# Replacements in a minibinder against a Cylicocyclus nassatus CUB domain-containing protein

The starting design was a 79-residue minibinder, modelled with its fifth strand lying alongside a strand of the target, a CUB domain-containing protein from Cylicocyclus nassatus. Nothing was measured in a lab: every structure and every outcome came from computational prediction.

Target sequence: MGGYPNPRDCSKCICPRGYGGASCDERPQAKKCGETLTASSKANTIAYTVGNILNTEEMEDFEECYYWIQNPGRKTIKMTIKKVEVKFSDMSESSYYISLASGCSTGGIEIKAQKDQLLSGYRFCDPDANEGKTITSSNDIVPVIIYNRRGATEVELEYRTN

Starting design: GEKIIEGKYLKIILKSDKIEASEKEKKDYVIVYIRFGDLEVKIFMKKSFPKSNKFTDKIEDIEIILDNGILTVRDINDQ

Binder residues Glu40, Lys42, Phe44 and Lys46 formed a ladder of backbone hydrogen bonds with the target's Ala101, Ser99, Tyr97 and Ser95, respectively. Between these rungs, binder Val41, Ile43 and Met45 rested against target Leu100, Ile98 and Tyr96. The binder's sixth strand extended this hydrophobic layer through Phe55 and Ile59. Salt bridges joined binder Lys42 to target Asp126 and Asp128, and binder Asp57 to target Arg150. Each mutant was compared with the parent, the best design up to that point, and all replacements were in the binder.

## 1. Glu40→Pro/Ile43→Ala

Glu40→Pro/Ile43→Ala greatly reduced predicted binding, and the mutant could not be placed reliably. Proline lacks the amide hydrogen used in strand pairing, which may have broken the link to target Ala101, while alanine offers little of the surface that had met target Ile98. The two effects could not be separated.

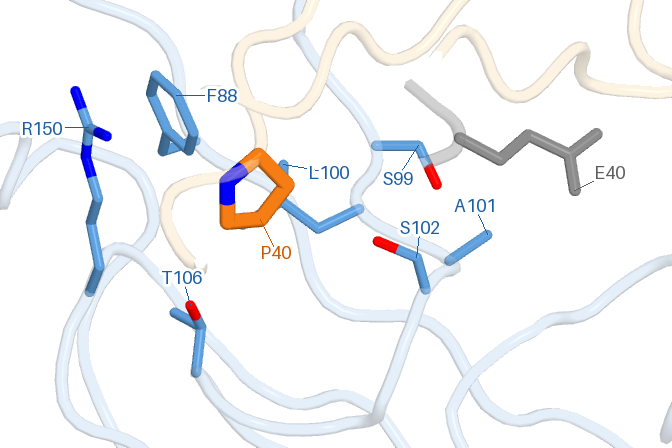
Glu40→Pro laid onto the parent's pose, with the old side chain gray, the new one orange, and target residues including Leu100, Ala101 and Ser102 blue. Each close-up shows one of several predicted models, with close polar atoms joined by dashes; some don't hold up in repeat predictions, and the text doesn't count them.

## 2. Glu60→Gln

Glu60→Gln gave a large predicted loss, with no dependable pose. This binder loop residue had only grazed target Ser102 and Ser105, and glutamine removed its charge while keeping its size. Such faint contacts did not explain the result.

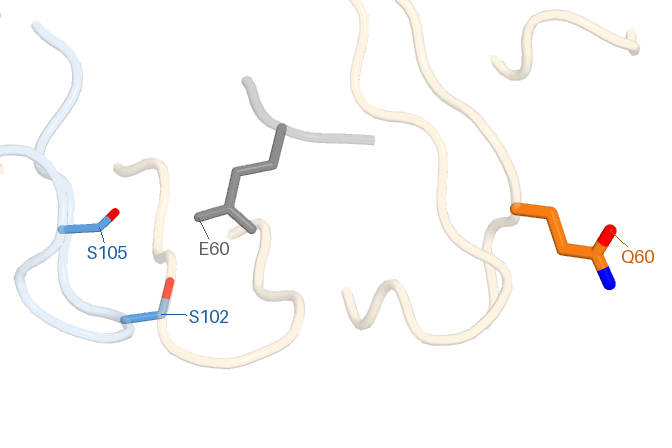
Glu60→Gln superposed on the parent's pose, near target Ser102 and Ser105.

## 3. Phe55→Leu

With Phe55→Leu, the design was less likely to bind, by the model, and its placement became uncertain. The phenylalanine had reached from the sixth strand to target Tyr96. Leucine is also hydrophobic, but its shorter, forked side chain may have fitted that ring less well.

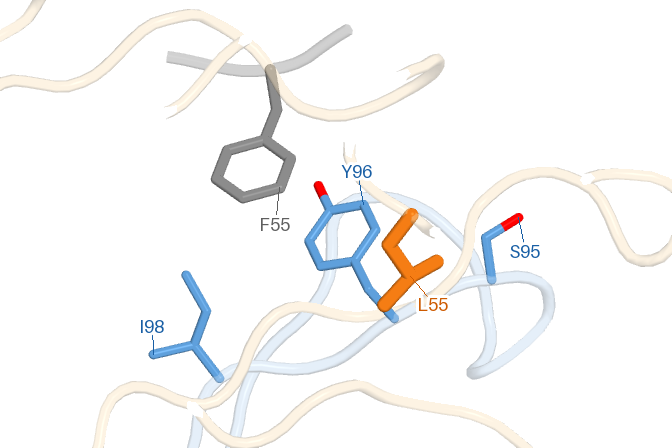
Phe55→Leu on the parent's pose, with target Ser95, Tyr96 and Ile98.

## 4. Val41→Thr

The modelled interface deteriorated sharply with Val41→Thr, leaving no trustworthy pose. Threonine has nearly the shape of valine but trades a methyl for a hydroxyl. Since the valine had lain against target Leu100, the likely cost was burying a polar group in a hydrophobic contact.

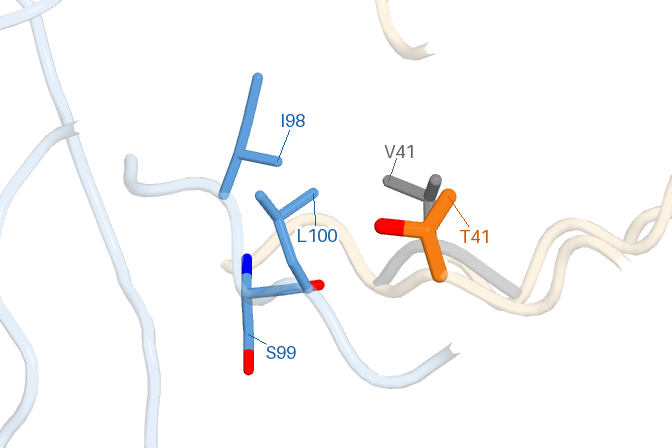
Val41→Thr overlaid on the parent's pose, beside target Ile98, Ser99 and Leu100.

## 5. Phe44→Pro

Phe44→Pro caused a large predicted loss, and the model settled on no clear arrangement. The parent residue had paired its backbone with target Tyr97 and laid its ring against Tyr97 and Ser99. Proline removed both the ring and the backbone donor, and probably distorted the pairing strand.

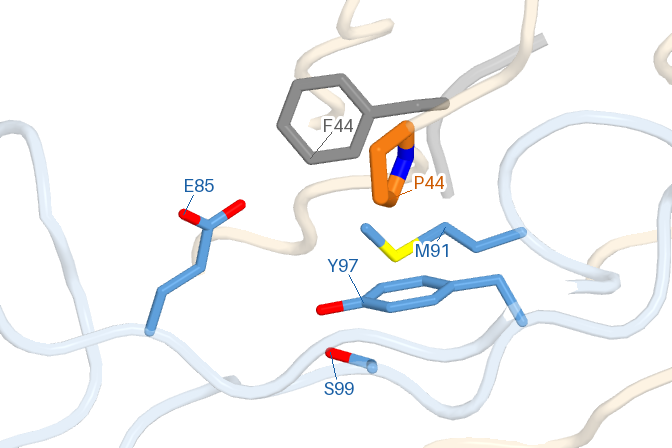
Phe44→Pro with target Glu85, Met91, Tyr97 and Ser99.

## 6. Phe44→Asp/Lys46→Asn

Predicted binding was much reduced by Phe44→Asp/Lys46→Asn, and no reliable complex emerged. Aspartate, a poor strand former, replaced the ring beside target Tyr97, while asparagine shortened the loop side chain that had hydrogen-bonded to the backbone of target Ser94. Either could have been responsible.

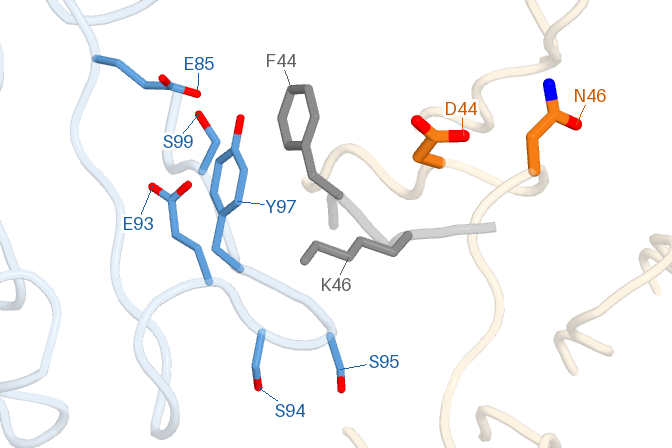
Phe44→Asp/Lys46→Asn on the parent's pose, with target residues including Ser94, Ser95, Tyr97 and Ser99.

## 7. Glu40→Val

Glu40→Val greatly improved predicted binding, and this mutant became the parent. The backbone bond to target Ala101 remained, the one to Ser102 dropped out, and a negative charge no longer sat near target Asp126. Relief of that repulsion was the likeliest explanation, perhaps helped by valine's preference for strands. Farther along, binder Phe49 gained contact with target Met91.

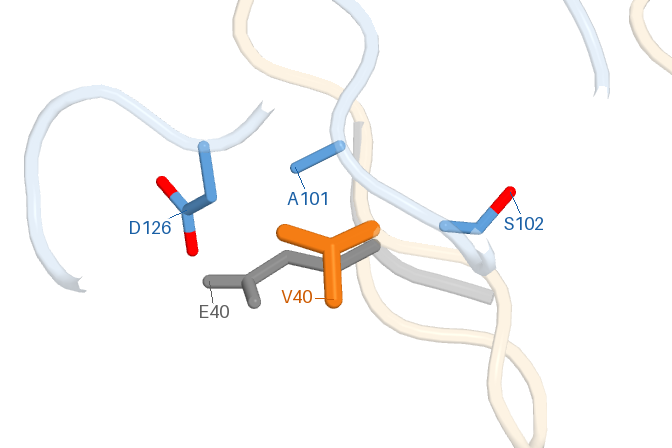
Glu40→Val beside target Ala101, Ser102 and Asp126.

## 8. Phe55→Met

Phe55→Met brought a predicted gain and was carried forward. Methionine kept the contact with target Tyr96 and also reached Asp90 and Met91, suggesting that a flexible, unbranched chain suited this surface better than phenylalanine or leucine. The backbones of binder Asp38 and Val40 gained hydrogen bonds to target Ser102. Meanwhile, binder Ile43 moved from target Ile98 to Tyr96, and binder Phe44 lost touch with target Ser99.

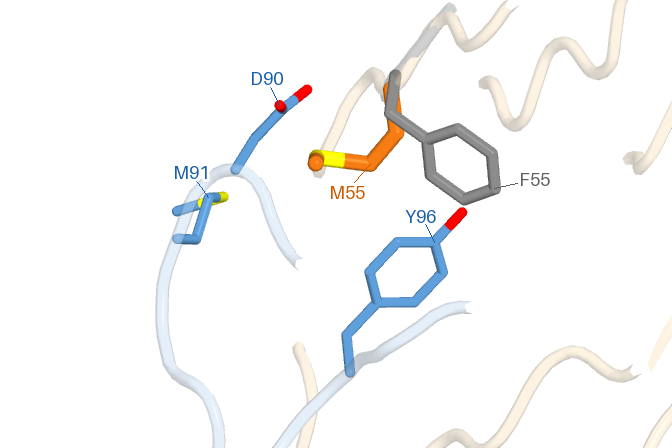
Phe55→Met with target Asp90, Met91 and Tyr96.

## 9. Val40→Lys/Phe44→Lys

The modelled interface improved with Val40→Lys/Phe44→Lys, so both lysines joined Met55 in the parent. Lys40 retained the contacts with target Ala101 and Ser102 and added a salt bridge to Asp126. Lys44 preserved both backbone pairing and side-chain contact with target Tyr97. The salt bridge was a plausible source of the gain, although neither replacement was tested alone. Binder Met55 gave up target Asp90 and Met91, and binder Ile43 left target Tyr96.

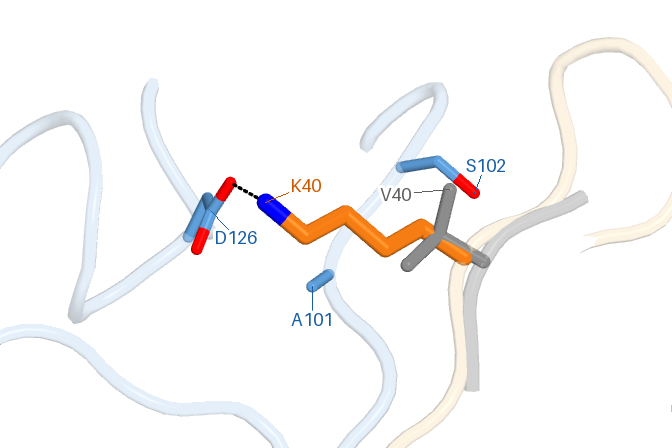
Val40→Lys with target Ala101, Ser102 and Asp126.

## 10. Met45→Trp

Met45→Trp made the design far less likely to bind, by the model. Tryptophan still lay against target Tyr96, but at the strand's other end target Ser102 lost its hydrogen bond with binder Lys40 and touched binder Leu39. The bulky indole may have strained the strand pairing, though these small changes hardly accounted for so large a loss.

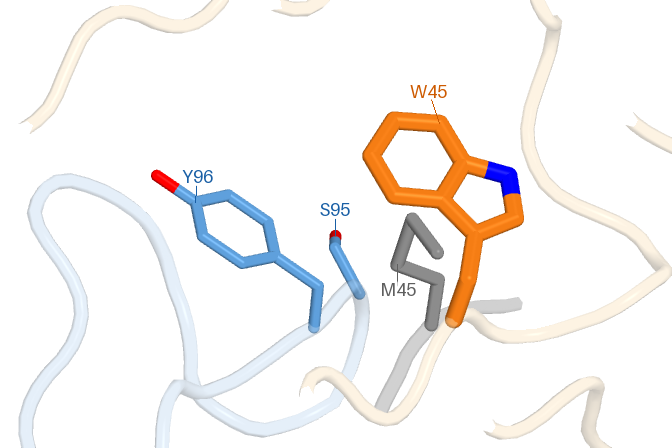
Met45→Trp next to target Ser95 and Tyr96.

## 11. Ile43→Tyr/Phe49→His

A large predicted loss followed Ile43→Tyr/Phe49→His, with no credible placement of the binder. In the parent, Ile43 sat against target Ile98, and the loop residue Phe49 covered target Met91, Ser95 and Tyr96. Tyrosine may have crowded the first site, and the more polar histidine may have matched the second poorly; their shares were unknown.

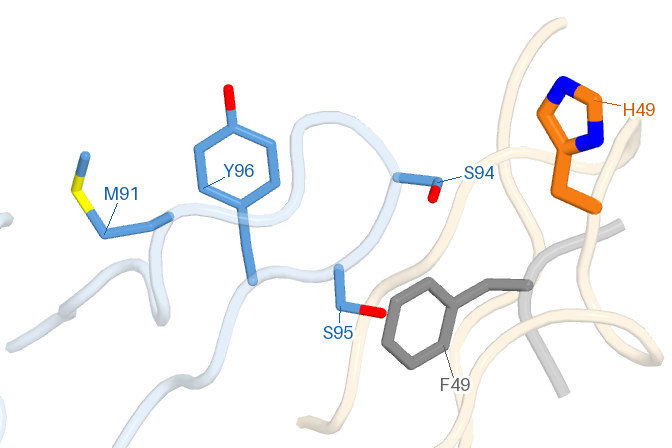
Phe49→His with target Met91, Ser94, Ser95 and Tyr96.

## 12. Asp38→Leu

Asp38→Leu reduced predicted binding. The backbone hydrogen bond to target Ser102 survived, and binder Ile43 even regained target Tyr96, so the contacts offered no clear cause. Aspartate may simply have suited this binder loop better than a hydrophobic residue did.

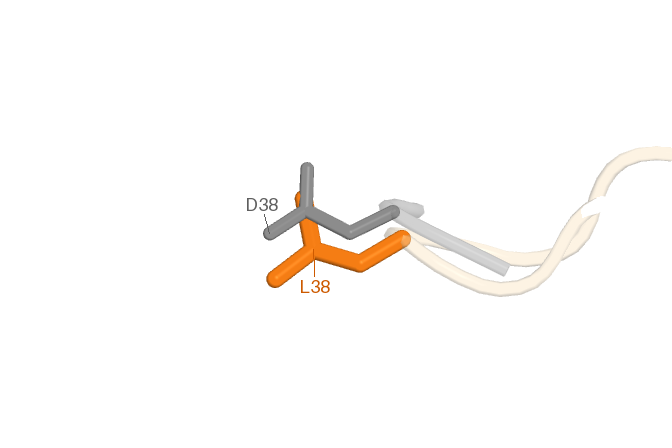
Asp38→Leu, with no target residue close enough to be drawn.

## 13. Asn53→Leu

With Asn53→Leu, the modelled interface deteriorated severely. The parent's asparagine only brushed target Met91, and leucine made no consistent target contact. Binder Val41 picked up target Leu100, while binder Asp57 lost target Ile98. Asparagine often stabilizes turns, so an effect on the binder's loop shape was possible, but the contacts left the loss unexplained.

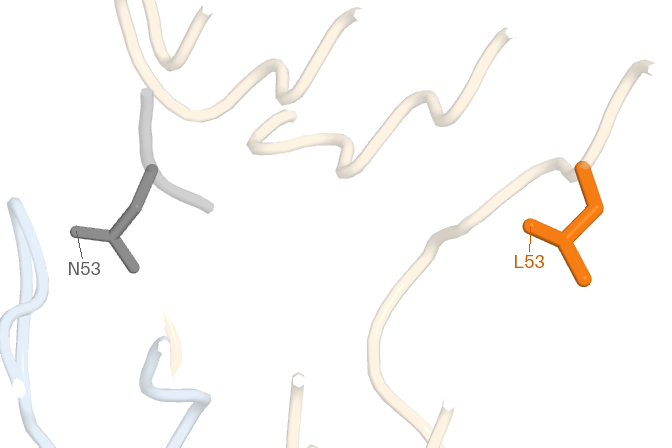
Asn53→Leu, with the parent laid onto the mutant's pose and no target residue near enough to draw.

## 14. Lys42→Arg/Ile43→Tyr

The Lys42→Arg/Ile43→Tyr mutant was much less likely to bind, by the model, and its pose was unresolved. Lys42 had paired with target Ser99 and formed a salt bridge with Asp128; arginine kept the charge but altered its geometry. Both mutants carrying Tyr43 fared badly, which hinted at crowding near target Ile98, although tyrosine was never tried alone.

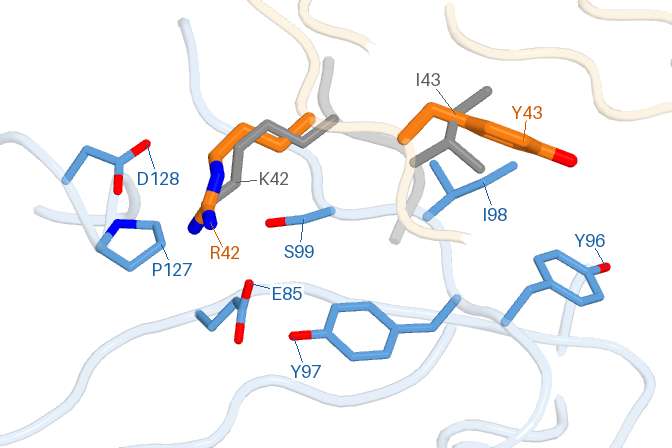
Lys42→Arg/Ile43→Tyr on the parent's pose, with target residues including Tyr96, Ile98, Ser99 and Asp128.

## 15. Lys40→Arg/Lys44→Ala

Lys40→Arg/Lys44→Ala sharply reduced predicted binding, and the pose shifted. Arg40 held only the backbone bond to target Ala101, forming no salt bridge with Asp126 despite its charge. Ala44 still paired with and touched target Tyr97. Binder Met45 and Phe49 came away from target Tyr96, and binder Lys46 from target Ser94. New contacts of binder Leu10, Tyr29 and Val41 with target Tyr96, Tyr97 and Leu100, respectively, apparently did not compensate. Neither replacement could be singled out.

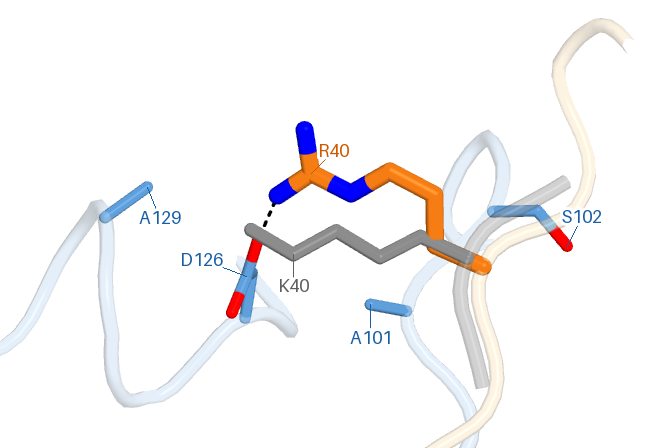
Lys40→Arg with target Ala101, Ser102, Asp126 and Ala129.

## 16. Met55→Ile

Met55→Ile produced a predicted loss. Both side chains met target Tyr96, and no other contact changed to explain the difference. Together with the earlier leucine mutant, this suggested that branched aliphatic chains fitted here less well than methionine.

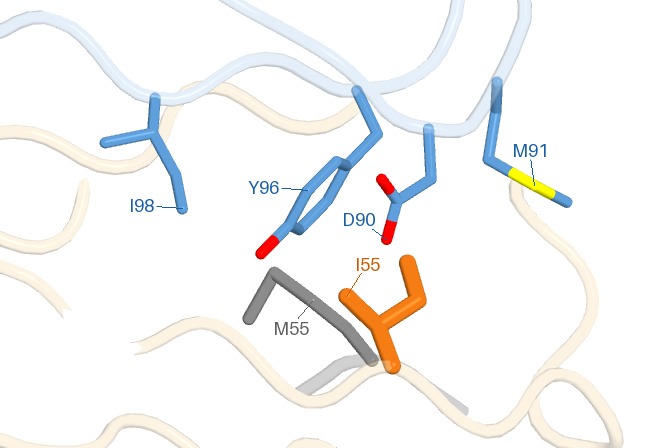
Met55→Ile with target Asp90, Met91, Tyr96 and Ile98.

## 17. Asp57→Met

Asp57→Met left predicted binding essentially unchanged and was not kept. From the sixth strand, methionine retained target Ile98 and also reached target Thr56, Phe88 and Asp90, while binder Lys40 lost its hydrogen bond to target Ser102. The changes may have cancelled, or the extra packing may have mattered little.

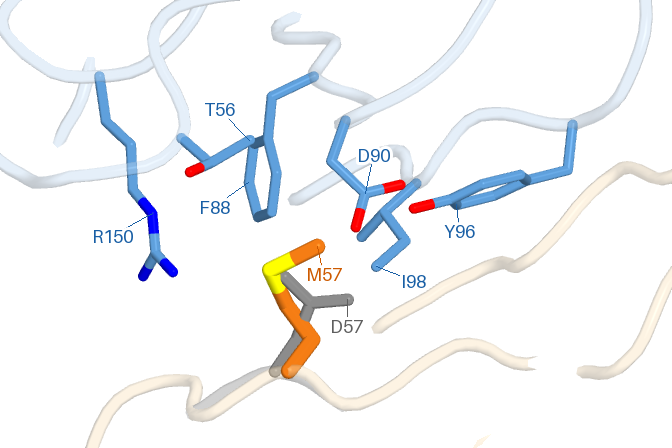
Asp57→Met among target residues including Thr56, Phe88, Asp90 and Ile98.

## The best design and what the predictions favored

The best design was mutant 9, which differed from the start by Glu40→Lys/Phe44→Lys/Phe55→Met. Its predicted binding was greatly improved over the starting design, and its interface was modelled with confidence.

Final design: GEKIIEGKYLKIILKSDKIEASEKEKKDYVIVYIRFGDLKVKIKMKKSFPKSNKMTDKIEDIEIILDNGILTVRDINDQ

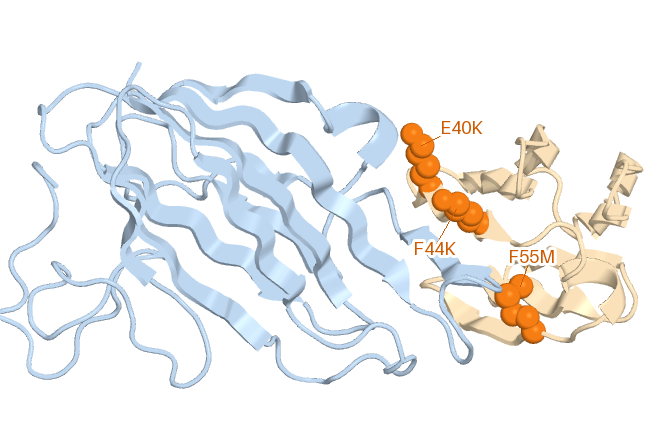
The whole final complex, with the target pale blue, the binder pale orange and the side chains that differ from the start as orange spheres.

The predictions favored a binder strand that paired with the target's backbone from Ser95 to Ala101, through binder positions 40, 42, 44 and 46. All four were lysines in the best design. The first two met the target's acidic Asp126 and Asp128, while the others lay along target Tyr97 and the Ser94–Ser95 loop. Backbone bonds from binder Asp38 to target Ser102 and from binder Lys58 to target Arg150 flanked the pairing.

The predictions also favored closely fitted hydrophobic side chains: binder Met45, Phe49 and Met55 around target Tyr96, binder Ile43 against target Ile98, and binder Ile59 across target Phe88, Ile98 and Leu100.

By the model, the things to avoid in the binder were negative charge at position 40, proline in the pairing strand, polar threonine at 41, tryptophan at 45, leucine or isoleucine at 55, and probably tyrosine at 43. Arginine was not shown to be a safe substitute for lysine. The binder's loop residues Asp38, Asn53 and Glu60 were best left alone, since replacing each brought a predicted loss even though its side chain had little contact with the target.